# Substitutions in a minibinder against a DUF5615 protein

The target was a DUF5615 domain-containing protein from Marinilabiliales.

Target sequence: MKFLADENLEYSIISFLRERDIDVIAVRDILKGVPDAEIINYAFQNNLIIITSDKDFGELTFRLRKPNHGIVLMRIAEDIPEEKADLLCKSLQKLGDKVMNKFVVVEKNSIRVRSIF

Starting binder sequence: SDEVKELAIEQLKEIVEDFMEENGVDPSDYELEYYVEIDEFDGEPQAVVSLRRPGEEIPVKIHVPFDEETGELDVESANVDEILHDFMVDDR

All structures, and all gains, losses and neutral effects, were computational estimates rather than measurements.

## Round 1: I62F

Binder I62, on strand 3, only grazed target V113. With I62F, the complex was predicted to form about as readily as before, so the starting sequence remained the working design. The larger ring settled against V113, but binder F87 lost its packing there and binder I83 lost its packing with target K102. These changes may have offset one another.

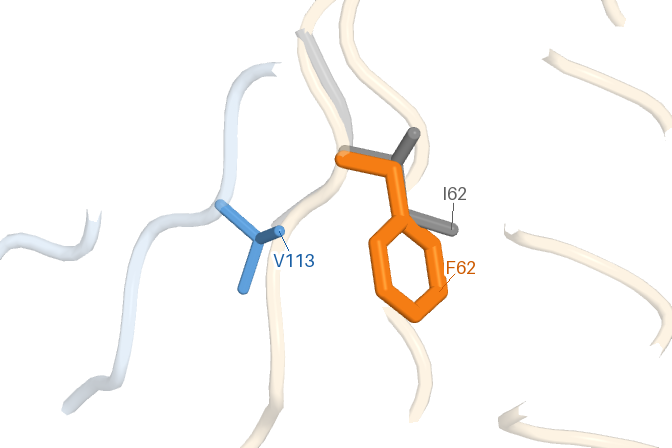
I62F beside target V113, with the old side chain in gray, the new one in orange and the target in blue. These views use one predicted model apiece and draw its polar contacts as dashes; the text follows the consensus of the predictions, so the two can differ.

## Round 2: F41W, R53H

Binder loop residue F41 nestled among target K55, G58, F62, L73, F103 and V105, while binder R53, in another loop, had no stable contact. Together, F41W and R53H were predicted to weaken binding greatly and were dropped. W41 hydrogen-bonded to the target K55 backbone and reached E59, but no longer packed with K55 or V105, and binder D42 came off target F62. H53 stayed clear of the target, so a poor fit of the bulkier indole was the likelier cause, though it was not tested alone.

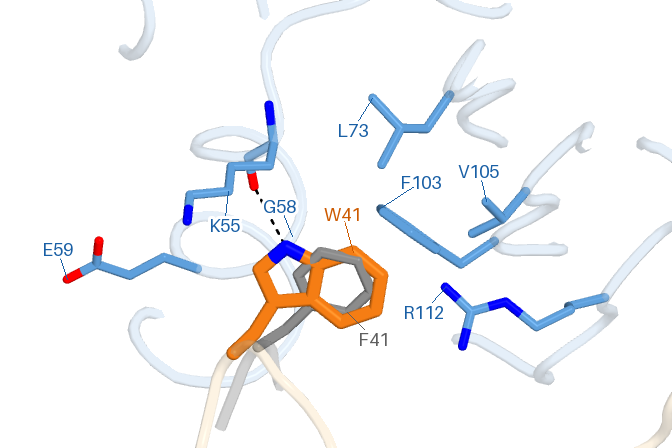
F41W among target K55, G58, E59, L73, F103 and V105.

## Round 3: E40P, K61R, D90M

Binder loop residue E40 formed salt bridges with target R75 and R112. On strand 3, binder K61 lay against target S110 and R112 and paired its backbone with I111 and V113, while binder D90 brushed target K98. The variant carrying E40P, K61R and D90M fell far short of the working design in predicted binding and was discarded. R61 kept the lysine's contacts, but P40 lost the salt bridges, M90 made no lasting contact, and binder F41 and D42 left target F62. Proline may have both removed a useful charge and distorted the loop.

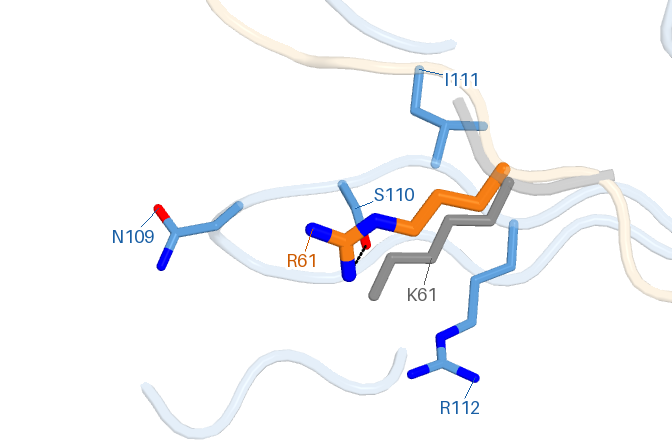
K61R beside target N109, S110, I111 and R112.

## Round 4: E40R, I58V

Binder E40 bridged to target R75 and R112, and binder loop residue I58 rested on target N109 and S110. With E40R and I58V in place, the target was modelled as less well engaged, and neither was kept. R40 found target E107 but sat near the like-charged R112, and binder F41 again left target F62. V58 added contact with target I111. Charge repulsion was a plausible cause, although the valine's share was unknown.

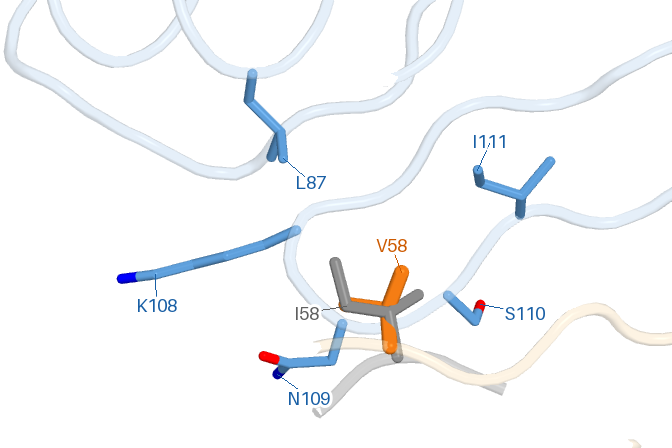
I58V near target L87, K108, N109, S110 and I111.

## Round 5: I83M

Binder I83, on helix 2, leaned against target K102 and S115. I83M was computed to be affinity-enhancing and entered the working design. M83 touched the same residues, so the contacts did not explain the gain. The flexible, unbranched methionine may simply have suited this helical site better.

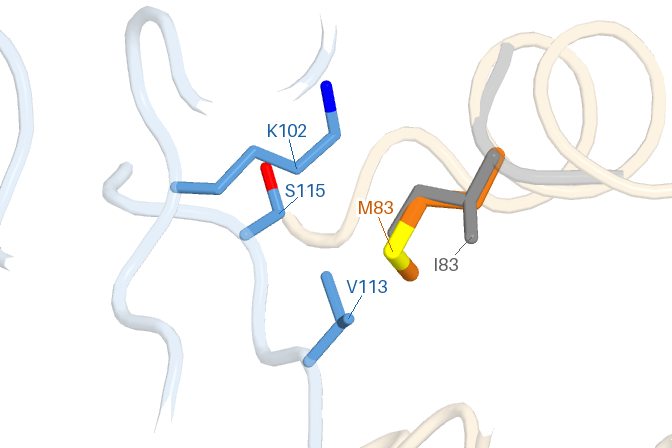
I83M with target K102, V113 and S115.

## Round 6: E56H, K61R, P65D

Binder loop residue E56 formed a salt bridge with target K94. On binder strand 3, K61 ran alongside target S110 to V113, and P65 skimmed target R114. With E56H, K61R and P65D present, the binder's hold was predicted to loosen, and the set was rejected. H56 lost the bridge, R61 preserved the old contacts, and D65 gained a bridge to target R114. The loss at K94 may have outweighed that gain, but K61R, also present in round 3, could have contributed.

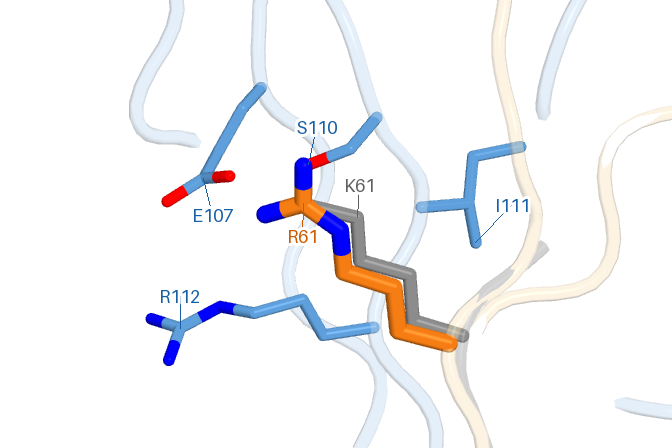
K61R with target E107, S110, I111 and R112.

## Round 7: Q46L, P59S

Binder Q46, on strand 2, lay against target R114. Binder P59, on strand 3, touched target S110 and made a backbone hydrogen bond with I111. After Q46L and P59S, the complex was expected to form more readily, and both were carried forward. L46 still rested on R114, while S59 added a backbone bond to target N109. Unlike proline, serine has a backbone NH, which probably helped extend the strand pairing, but neither substitution was tested separately.

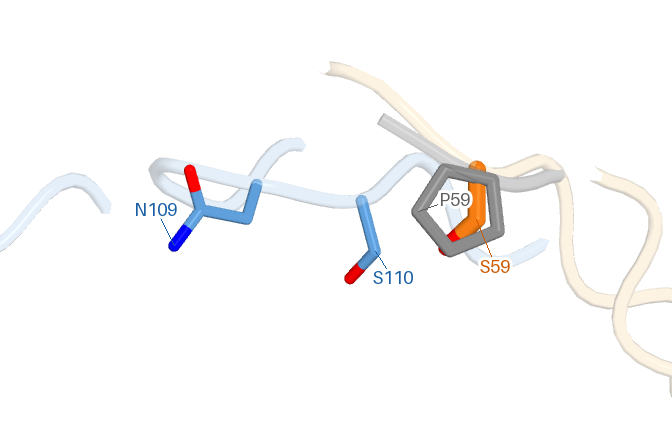
P59S beside target N109 and S110.

## Round 8: D42Y, M83S

Binder loop residue D42 touched target F62 and R63 and bridged to R114, while binder M83 lay on target K102. In the screen, D42Y with M83S was predicted to weaken binding sharply, so the working design stood. Y42 kept the packing but not the salt bridge, the small S83 made only glancing contacts, and binder F41 lost target F62. The missing charge, the thinner helix packing or both could have been responsible.

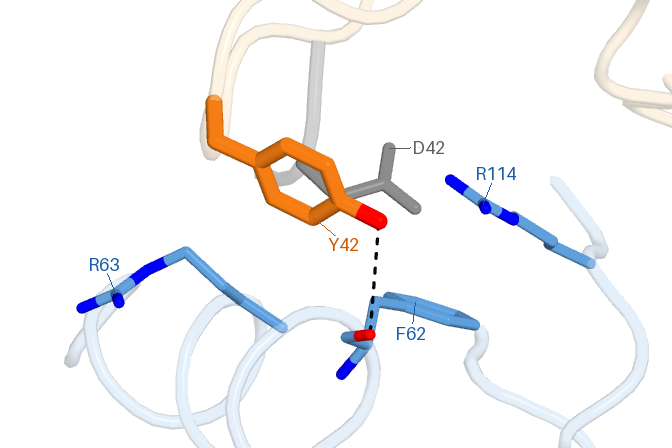
D42Y with target F62, R63 and R114.

## Round 9: V4I, K61D, H63L

Binder V4, on helix 1, lay outside the interface. On the binder's paired strand, K61 contacted target S110 and R112, and H63 contacted target R112 and R114. The binder carrying V4I, K61D and H63L outperformed the working design in predicted binding and replaced it. The backbone pairing survived, D61 formed a salt bridge with target R112, and L63 added packing against target V113. R112 also gained a hydrogen bond with binder Y35 and gave up its bridge to binder E40. Since I4 made no contact, the strand substitutions were the likelier contributors, through charge matching or nonpolar packing.

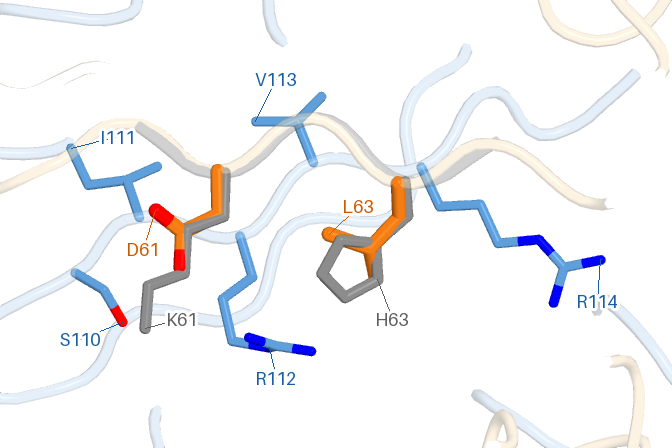
K61D and H63L along target S110 to R114.

## Round 10: E44L, P54I

Binder E44, on strand 2, scarcely reached target R114, and binder loop residue P54 had no persistent contact. With E44L and P54I in place, modelled engagement was about as good as before, and neither was adopted. L44 remained marginal and I54 stayed off the target, suggesting that both sites were too peripheral to matter much.

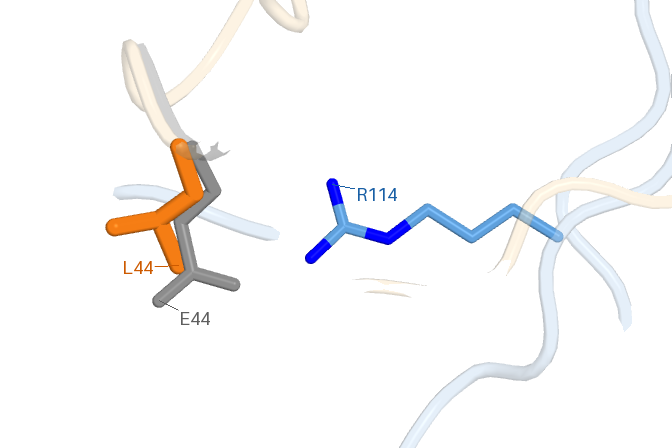
E44L near target R114.

## Round 11: S59N, P65A

Binder S59 paired its backbone with target N109 and I111, and binder P65 lightly touched target R114. S59N with P65A was computed to be roughly affinity-neutral and was not retained. N59 made the same backbone bonds, and A65 still only brushed R114. Nearby, binder E57 gained a bridge to target K90, while binder I58 lost target N109. The result was consistent with position 59 acting mainly through its backbone.

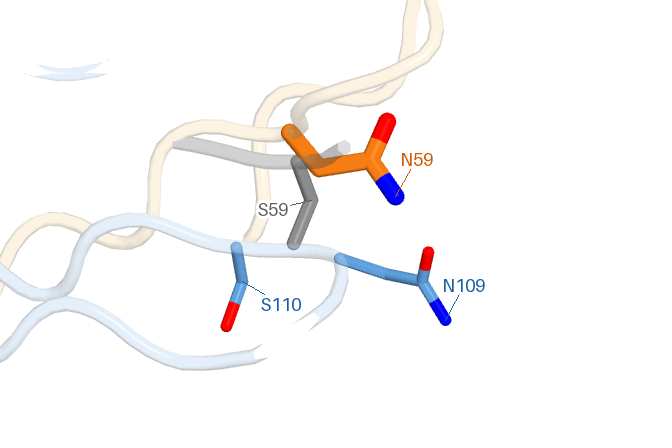
S59N beside target N109 and S110.

## Round 12: D61Y

Binder D61 bridged to target R112 and paired with the backbone of I111 and V113. With D61Y present, the binder's grip was predicted to stay about the same, and D61 remained. Y61 preserved the pairing and lay against target S110 and R112. Aromatic packing may have made up for the lost salt bridge, or that bridge may have contributed little.

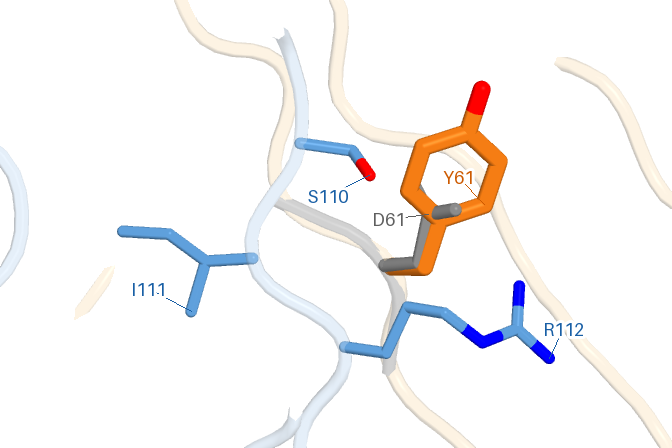
D61Y with target S110, I111 and R112.

## Round 13: S77Q

Binder loop residue S77 made faint contact with target S115 and F117. After S77Q, the complex was expected to form about as readily, leaving the working design unchanged. The longer glutamine rested against F117, but this contact with the target's last residue was perhaps too exposed to add much.

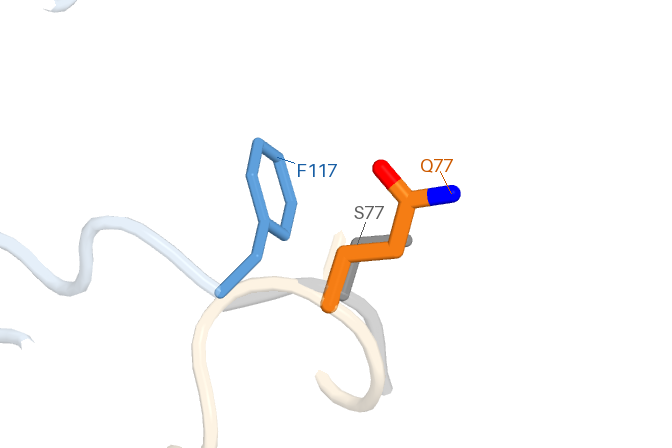
S77Q beside target F117.

## Round 14: E40Q, E44L, L63Y

Binder E40 bridged to target R75, binder E44 grazed target R114, and binder L63 covered target R112, V113 and R114. Combining E40Q, E44L and L63Y was predicted to weaken binding greatly, and the set was dropped. Q40 lost the bridge. Y63 hydrogen-bonded to R112 but stopped packing with V113, and R112 lost its bonds to binder Y35 and D61. E44L had appeared harmless in round 10, which pointed to the lost acid at 40, disruption by the bulky tyrosine, or both.

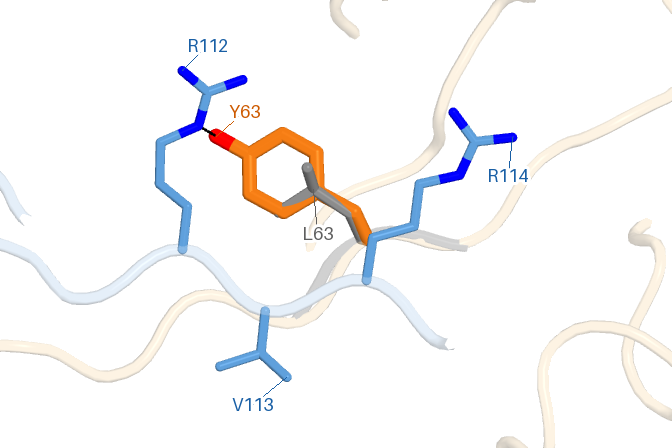
L63Y with target R112, V113 and R114.

## Round 15: E44Q, I58R, D91E

Binder E44 skimmed target R114, binder I58 lay on target N109, S110 and I111, and binder D91, near the C terminus, bridged to target K94. The variant with E44Q, I58R and D91E roughly matched the working design in predicted binding and was set aside. Q44 and E91 behaved like their predecessors. R58 stretched across target L87, K108, N109 and I111, hydrogen-bonding to target S91 and the backbone of E107 and K108. The cost of desolvating and ordering an arginine may have cancelled these gains.

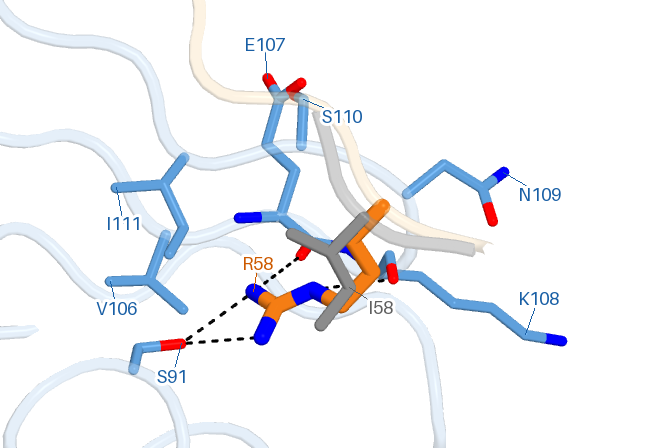
I58R among target S91 and V106 to I111.

## Round 16: E37V, F41K, F87K

Binder E37, on strand 1, bridged to target R112. Binder F41 sat among target K55, G58, F62 and F103, and binder F87, on helix 2, among target L95, K98 and V113. With E37V, F41K and F87K present, the hold was predicted to loosen drastically, and none was kept. The binder adopted a different pose, with V37 and F87's replacement lysine off the target and K41 just reaching target D56 and E59. Placing charges at largely nonpolar sites while removing a salt bridge probably undermined the original arrangement.

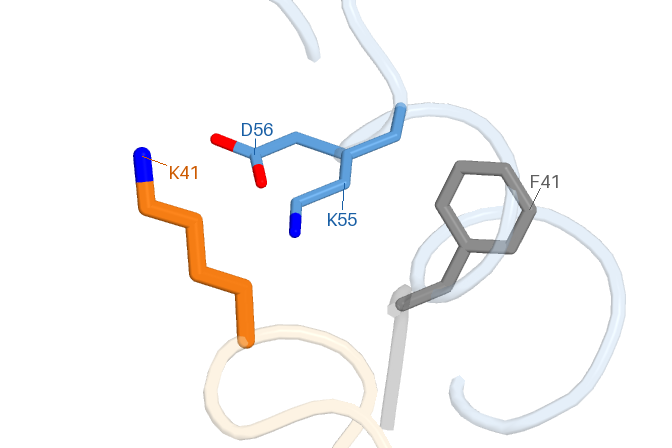
F41K near target K55 and D56, with the old binder superimposed on the new pose.

## The final design and what the target favored

The best design came from round 9 and carried V4I, Q46L, P59S, K61D, H63L and I83M. Its predicted binding was far better than that of the starting binder, and its interface was modelled with confidence.

Final binder sequence: SDEIKELAIEQLKEIVEDFMEENGVDPSDYELEYYVEIDEFDGEPLAVVSLRRPGEEISVDILVPFDEETGELDVESANVDEMLHDFMVDDR

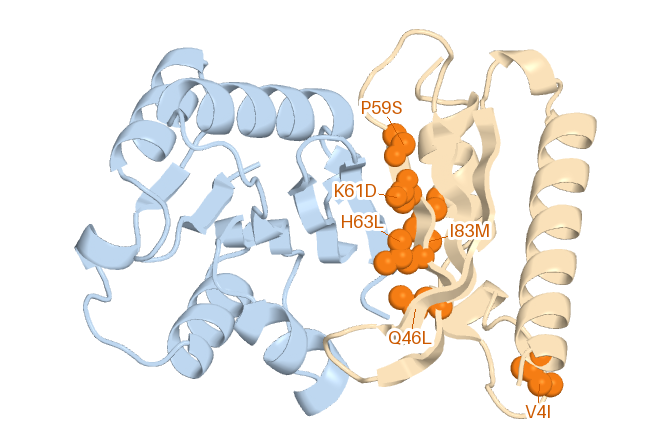
The final complex, with the target in pale blue, the binder in pale orange and side chains that differ from the start as orange spheres.

The predictions favored a binder strand whose positions 59, 61 and 63 paired with the backbone of target N109, I111 and V113. Serine or asparagine served at 59, and aspartate or tyrosine at 61. Leucine at 63 and at 46 packed against target R114 in the best design, whereas tyrosine at 63 and arginine at 61 appeared only in combinations that fared worse.

Around that strand, the predictions favored nonpolar anchors on the binder: phenylalanine at 41 against target F62 and F103, phenylalanine at 87 against target L95 and V113, and methionine at 83 against target K102. They also favored keeping binder acids opposite the target's basic residues, with E37 facing R112, D39 and D42 facing R114, E40 facing R75, and E56 and D91 facing K94. Extra contacts from binder positions 58, 62 and 77 brought no clear predicted benefit.

Although the evidence came from combined substitutions, the predictions argued against removing the binder's acids at 37, 40, 42 or 56, enlarging F41 to tryptophan, shrinking M83 to serine, or replacing the phenylalanine anchors with lysine.